# Substitutions in a minibinder against a bacterial domain-containing protein

The starting design was a helical minibinder of 94 residues, modelled against a bacterial target annotated as a domain-containing protein and possibly representing just one of its domains.

Target sequence: MEKEIVSEIIEMAWDDQTSFNQIEKLHGISEKNVIKLMRRELKPSSFKIWRKRVSGRVSKHENLKNDNG

Starting binder sequence: SSVFMRFMKEFALLFAEGALRRDSIREAAEKVGDEEVKKLAEEVLSKERVTLGDLRNLLKQLVKLSGEGVEFKSPADVVNFIADIYEELLREAQ

Modelled complex:
Amino acid sequence: MEKEIVSEIIEMAWDDQTSFNQIEKLHGISEKNVIKLMRRELKPSSFKIWRKRVSGRVSKHENLKNDNG
Amino acid sequence: SSVFMRFMKEFALLFAEGALRRDSIREAAEKVGDEEVKKLAEEVLSKERVTLGDLRNLLKQLVKLSGEGVEFKSPADVVNFIADIYEELLREAQ
Repeated sequence: MEKEIVSEIIEMAWDDQTSFNQIEKLHGISEKNVIKLMRRELKPSSFKIWRKRVSGRVSKHENLKNDNG
Repeated sequence: SSVFMRFMKEFALLFAEGALRRDSIREAAEKVGDEEVKKLAEEVLSKERVTLGDLRNLLKQLVKLSGEGVEFKSPADVVNFIADIYEELLREAQ
């Protein structure tokens, strides 16, 4: 994966309002693989902070918001 | 310590503990109390969205204002630095 694309995925993953679905639509990378990328690219402490912030956040899981209508 | 480091300590504490990026910037700037820091923060906060790129640019401006030598060449550099500051704050609190 190109360095520029990796950087863009990291920026999108850290954005408070960008969902995993939006990342997949733009870059073709699943939520599972975004998490793997973040674990690889970030220091362990940064990854823990990111996972805590992402966990349960409705804006990151667009389908949960839309499915519950 | 420099206005950059004072801002980073307040920001990292709030952000790492789950506050939204926008709220973390606003409160950190207010707690530092420096007028130039407040002006730079308000400029960023006027945007509809505050991206990680916007945060990176703000931090680069604060580094420049303070004469610090820290570089943020990628988004990972920003978030790794935040985590380093947060871990140091936790160690100092023990």

Binder helix 5 lay along target S7, E11, W14, K43, S45 and S46, while helix 1 rested on target W14, I49 and R53. Binder L52, in helix 4, also packed on W14. The binder's L20, R21 and R49 met the target loop containing D15 and D16.

All structures and effects on binding described here came from computational prediction, and none was measured. Each round applied substitutions to the current lead, the best design up to that point, and compared the variant with it.

## Round 1: F15A and A76I

F15, in binder helix 1, packed on target W14 and R53, and its backbone hydrogen-bonded to R53. A76, in helix 5, only grazed target I10, E41 and L42. With both replaced, predicted affinity was about the same, and the starting design remained the lead.

A15 scarcely reached R53, whereas I76 packed on target I10. Binder Y86 gained packing on target I49, while L52 lost target E11 and P75 lost target S7. Gains and losses may have cancelled.

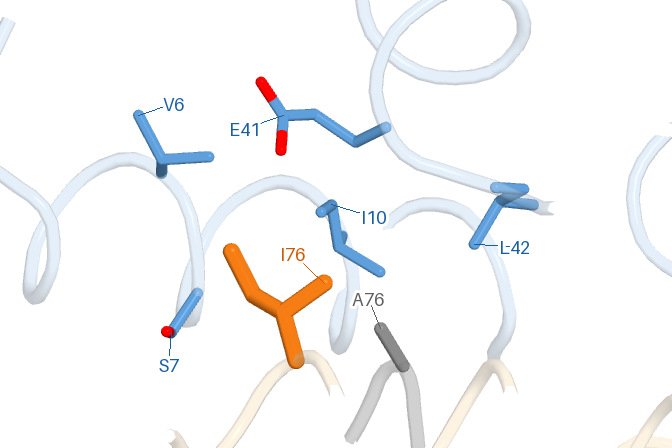
A76I near target I10, E41 and L42, with the old side chain in gray, the new one in orange and target residues in blue. The close-ups each come from a single predicted structure, whose polar contacts are dashed; the discussion ignores those that don't recur across predictions.

## Round 2: A16P and A76V

A16, in binder helix 1, packed on target I49, and A76 lightly touched target I10, E41 and L42. Predicted affinity fell, and the pair was discarded.

The model could not place this variant reliably. Proline lacks a backbone amide hydrogen and may have distorted helix 1, although its effect was not separated from that of the valine.

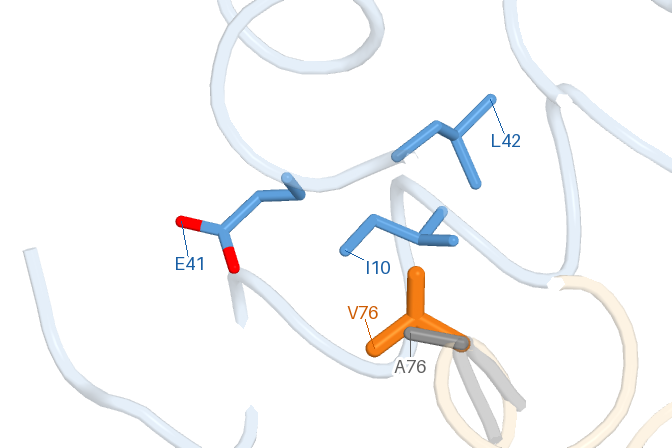
A76V beside target I10, E41 and L42.

## Round 3: L20A

L20, in the binder loop after helix 1, packed on target D16. Trimming it to alanine left predicted affinity essentially unchanged, and the lead was retained.

A20 made only marginal contact with target D16 and R53. A leucine lying against a charged loop residue apparently contributed little.

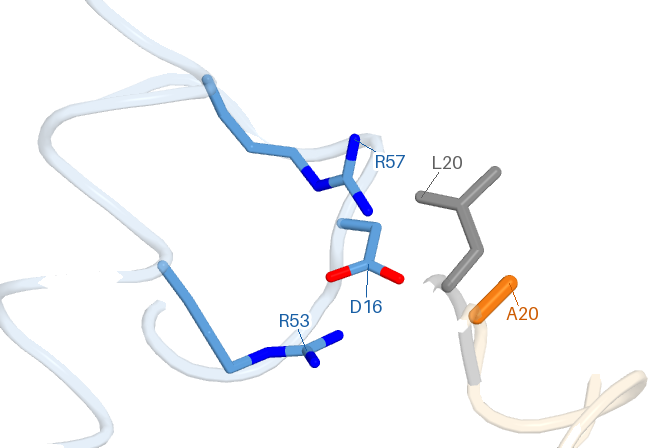
L20A with target D16, R53 and R57.

## Round 4: V50K, V79E and D84Y

Binder loop residue V50 had no consistent target contact. In helix 5, V79 packed on target W14 and hydrogen-bonded through its backbone to target S46, while D84 formed a salt bridge with target K43. Predicted affinity was far lower, and the variant was rejected.

No dependable binding pose emerged. Burying a charged glutamate against W14 could have been costly, and tyrosine could not preserve the salt bridge, but neither change was tested alone.

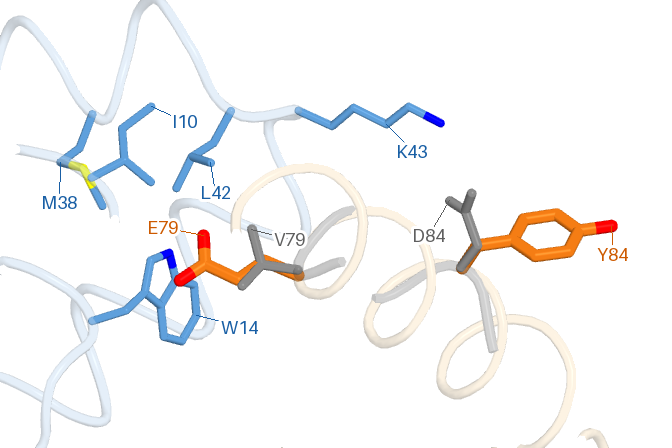
V79E and D84Y laid onto the earlier design's pose, near target W14, L42 and K43.

## Round 5: A16L, R49V and A76G

Binder A16 packed on target I49, loop residue R49 formed a salt bridge with target D15, and A76 brushed target I10, E41 and L42. The combination lowered predicted affinity and was not kept.

The binder's placement became uncertain. Valine could not pair with D15, leucine may have crowded I49, and glycine may have loosened helix 5.

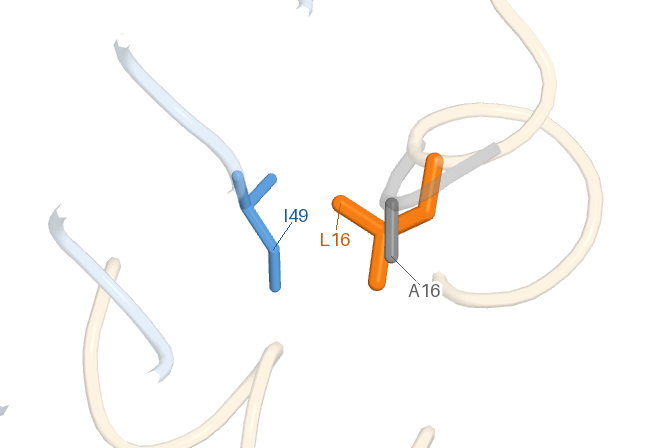
A16L next to target I49.

## Round 6: R49Q and N80S

Binder R49 paired with target D15. N80, in helix 5, packed on target K43 and hydrogen-bonded to its backbone and to target S46. The variant had lower predicted affinity, so the starting design stayed in place.

The modelled complex was too uncertain to assign contacts. Both replacements were polar, but glutamine lacked arginine's charge and serine lacked asparagine's reach, either of which could have mattered.

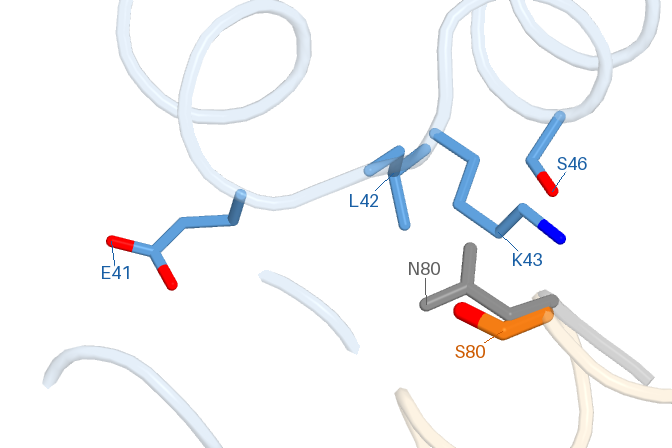
N80S among target E41, L42, K43 and S46.

## Round 7: A83G

A83, in binder helix 5, packed on target S45 and S46. Removing its methyl group raised predicted affinity, and A83G became the current lead.

G83 only skimmed target S45, S46 and I49, while binder Y86 now packed on I49. Glycine usually destabilizes a helix, but here it may have let the two surfaces settle closer together. The Y86 contact had also appeared in round 1 without a net gain, so it may not be the whole explanation.

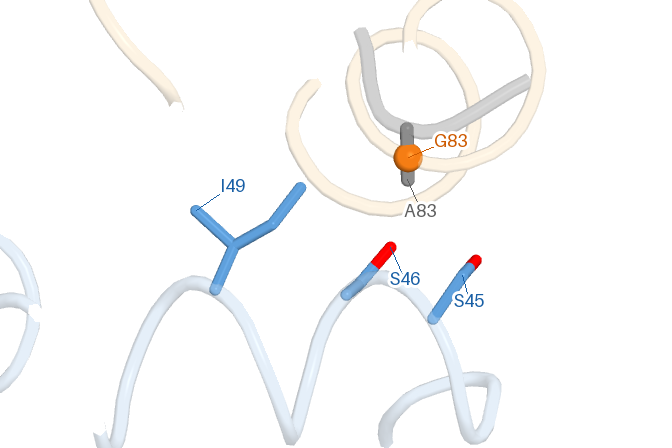
A83G facing target S45, S46 and I49.

## Round 8: L52I

L52, in binder helix 4, packed on target E11 and W14. Predicted affinity was lower with isoleucine, and leucine was kept.

I52 still packed on W14 but no longer on E11, and binder R49 gained packing on target Q17. The two side chains are isomers, which suggested a matter of shape: isoleucine branches closer to the backbone and may have fitted this site less well.

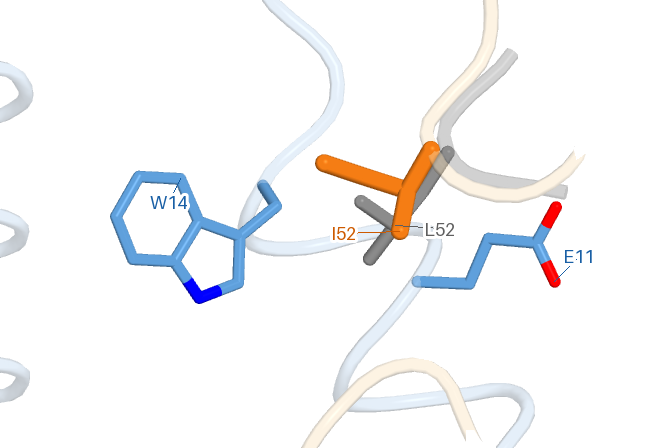
L52I against target E11 and W14.

## Round 9: A19V, L20T and V79S

In the binder loop, A19 made a backbone hydrogen bond to target R53, and L20 by now barely reached target D16 and R57. V79, in helix 5, packed on target W14, with its backbone bonded to target S46. Predicted affinity rose, and all three substitutions were carried forward.

V19 kept the backbone bond, and T20 lightly touched target D16 and R53. S79 preserved the valine's contacts and added a hydrogen bond to W14, although binder N80 lost its bond to S46. A small hydroxyl can partner the tryptophan ring NH without burying a charge, making S79 a plausible but unisolated source of the gain.

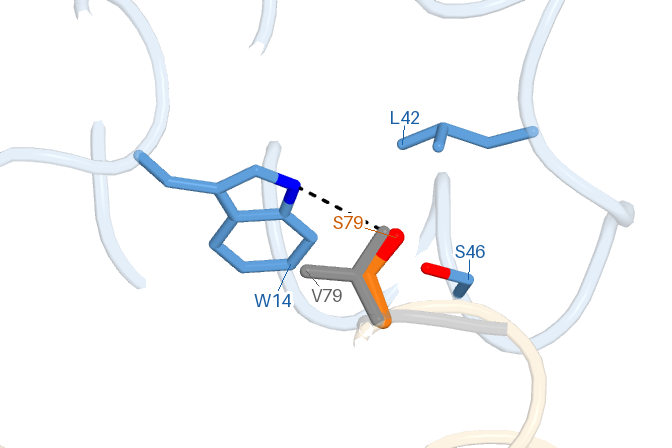
V79S with target W14, L42 and S46.

## Round 10: F15L, R49V and Y86F

Binder F15 packed on target W14 and R53. R49 paired with target D15 and packed on Q17, and Y86, in helix 5, rested on target I49. Predicted affinity dropped sharply, and the current lead stood.

The prediction did not settle on a trustworthy pose. Losing the D15 salt bridge was a likely contributor, as in rounds 5 and 6, although the loss of the F15 ring or Y86 hydroxyl may have added to it.

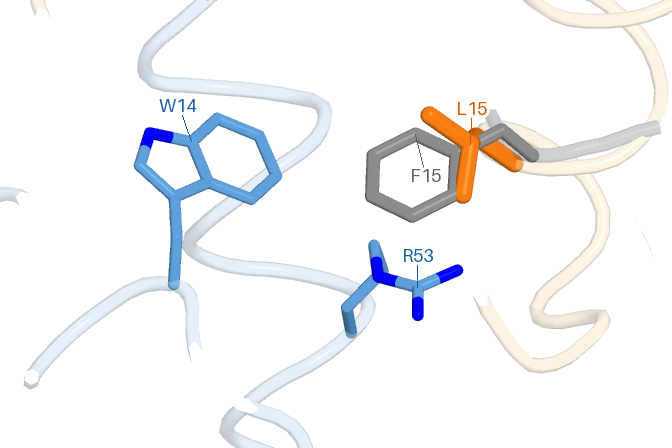
F15L beside target W14 and R53.

## Round 11: V19A

Binder V19 hydrogen-bonded to target R53 through its backbone. Restoring alanine made no clear difference to predicted affinity, and the lead kept valine.

A19 formed the same bond, which required no particular side chain. This suggested that the gain in round 9 had come from V79S, L20T or both.

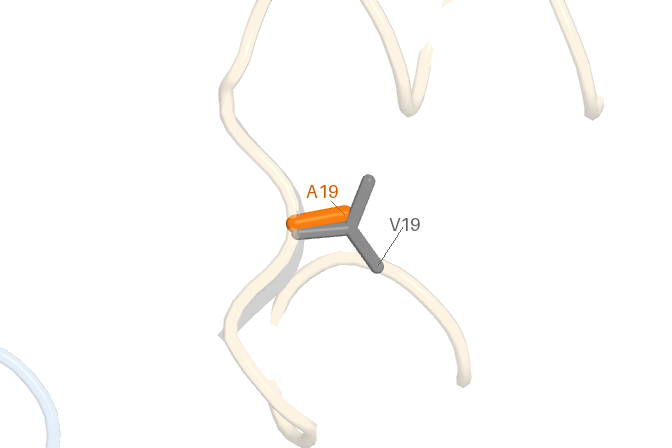
V19A, with no target residue close enough to be drawn.

## Round 12: R49D and N80F

Binder R49 engaged target D15 and Q17, while N80 packed on target L42 and K43 and hydrogen-bonded to the K43 backbone. Predicted affinity was much lower, and neither substitution was adopted.

The variant could not be positioned with confidence. Aspartate would be expected to repel D15, and the bulky phenylalanine side chain could not supply asparagine's hydrogen bond.

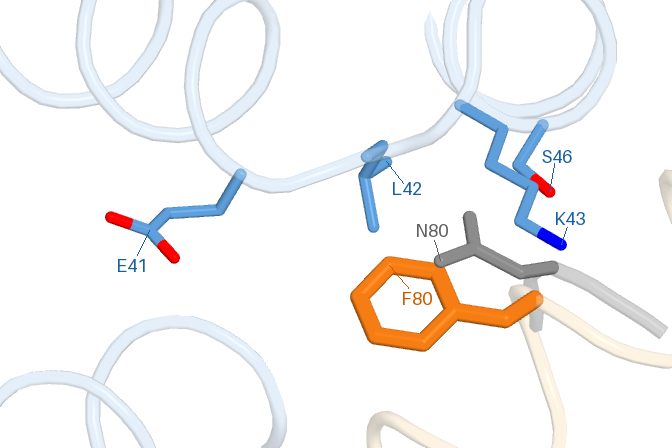
N80F near target E41, L42, K43 and S46.

## Round 13: F15Y, N80Q and Y86K

Binder F15 lay on target W14 and R53, N80 on target L42 and K43, and Y86 on target I49. Together, the substitutions reduced predicted affinity and were set aside.

Y15 and K86 kept their predecessors' contacts, as did Q80, which added a hydrogen bond to the target E41 backbone. Binder R21 regained a backbone bond to target D16, while P75 lost its packing on target S7. These largely preserved contacts did not explain the decline.

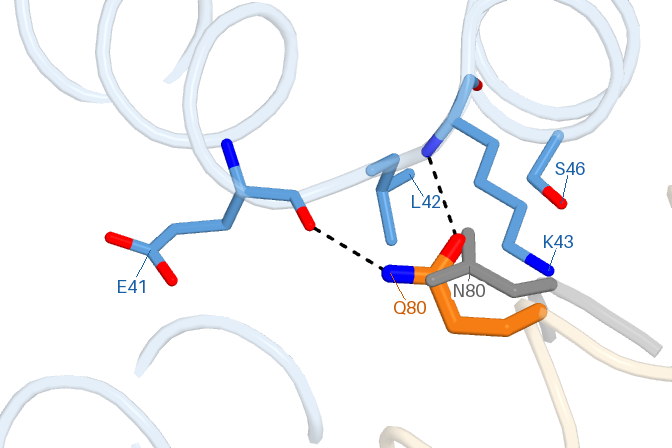
N80Q alongside target E41, L42, K43 and S46.

## Round 14: R21E and P75L

R21, in binder helix 2, hydrogen-bonded to the backbone of target W14. P75, in helix 5, packed on target S7 and E11. Predicted affinity was higher, and this variant took over as the current lead.

E21 only grazed target R53, and L75 packed on E11. Elsewhere, binder R49 gained a hydrogen bond to target T18, and binder T51 both packed on and hydrogen-bonded to E11, which L52 no longer packed against. The benefit may have come from a shift in seating that improved these polar contacts, but it could not be assigned to either substitution.

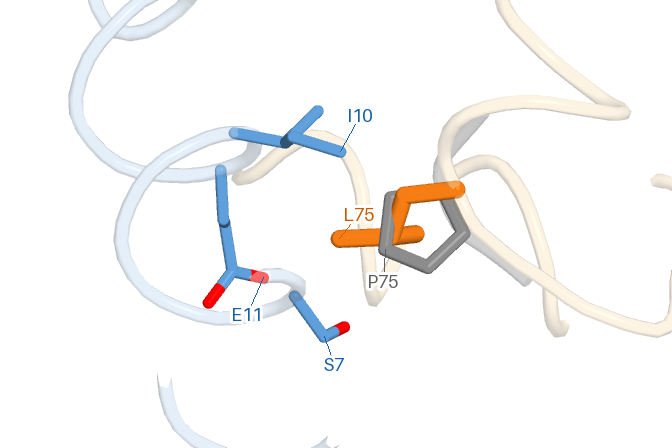
P75L near target S7, I10 and E11.

## Round 15: E21M and D84E

Binder E21 had only a glancing contact with target R53, and D84, in helix 5, formed a salt bridge with target K43. The pair increased predicted affinity and was incorporated into the lead.

M21 made a backbone hydrogen bond to target D16, on which binder T20 now packed. E84 gave up the salt bridge and barely reached target S45. Removing a negative charge near the acidic target loop may have helped, and the K43 bridge appeared dispensable in this setting.

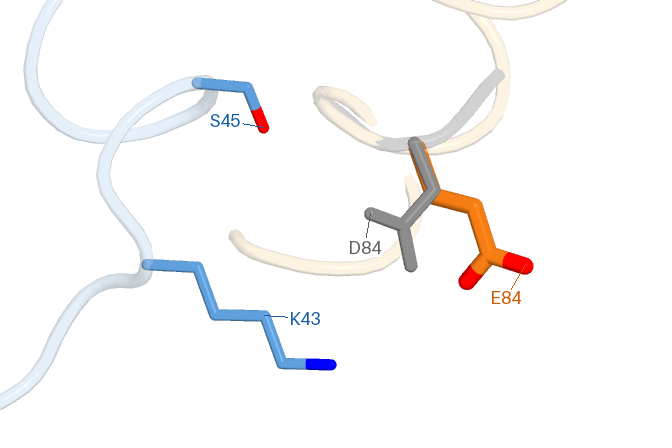
D84E with target K43 and S45.

## Round 16: G18A and N80R

Binder loop residue G18 lightly touched target R53. N80 packed on target L42 and K43 and hydrogen-bonded to the K43 backbone. Predicted affinity was far lower, leaving the current lead unchanged.

A18 packed on R53, but R80 retained only the packing on K43, and binder T20 lost its packing on target D16. Arginine may have been too long for the backbone bond and repelled by the lysine. Alanine could also have strained a loop conformation suited to glycine.

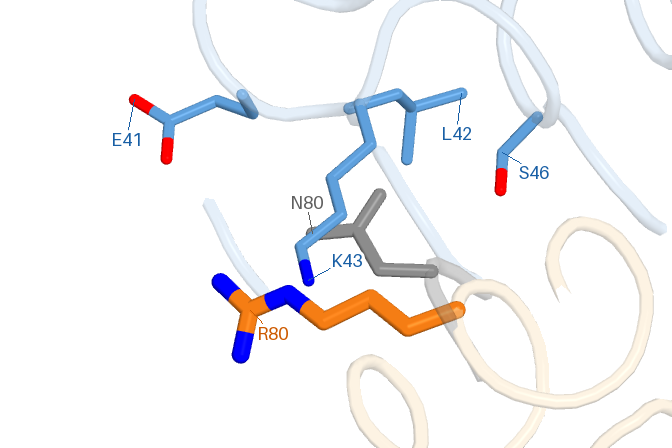
N80R among target E41, L42, K43 and S46.

## The final design

The best design overall came from round 15 and carried A19V, L20T, R21M, P75L, V79S, A83G and D84E. Its predicted affinity was far higher than that of the starting design, and its interface was modelled with confidence.

Final binder sequence: SSVFMRFMKEFALLFAEGVTMRDSIREAAEKVGDEEVKKLAEEVLSKERVTLGDLRNLLKQLVKLSGEGVEFKSLADVSNFIGEIYEELLREAQ

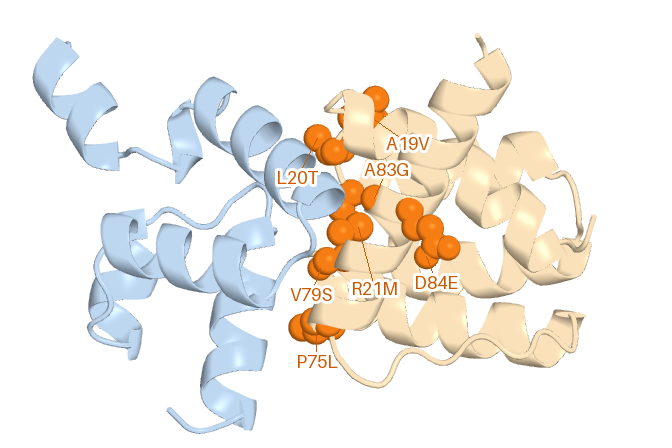
The whole final complex, with the target in pale blue, the binder in pale orange and side chains that differ from the start as orange spheres.

## What the predictions favored against this target

Target W14 anchored the modelled interface, surrounded by binder F15, L52 and S79. The predictions favored leucine over isoleucine at 52 and a small, uncharged residue at 79, where serine added a hydrogen bond. F15 was retained, although alanine was tolerated there alongside A76I.

At the target's D15–T18 loop, the predictions favored arginine at binder position 49. Beside target L42 and K43, they favored asparagine at 80. Every variant that replaced either residue had lower predicted affinity, though always in combination with other substitutions.

Glycine at binder position 83 suited the surface around target S45 and S46, and was the only substitution to raise predicted affinity on its own. Binder A16 and Y86 covered target I49, while T51, the G53 backbone and L75 engaged target E11. Binder positions 19 and 21 bonded through their backbones to target R53 and D16, respectively, and alanine was tolerated at 19 and 20.

Besides replacing binder R49, L52 or N80, the changes to avoid appeared to be proline or leucine at 16 and glutamate at 79, although each was tested only within a combination.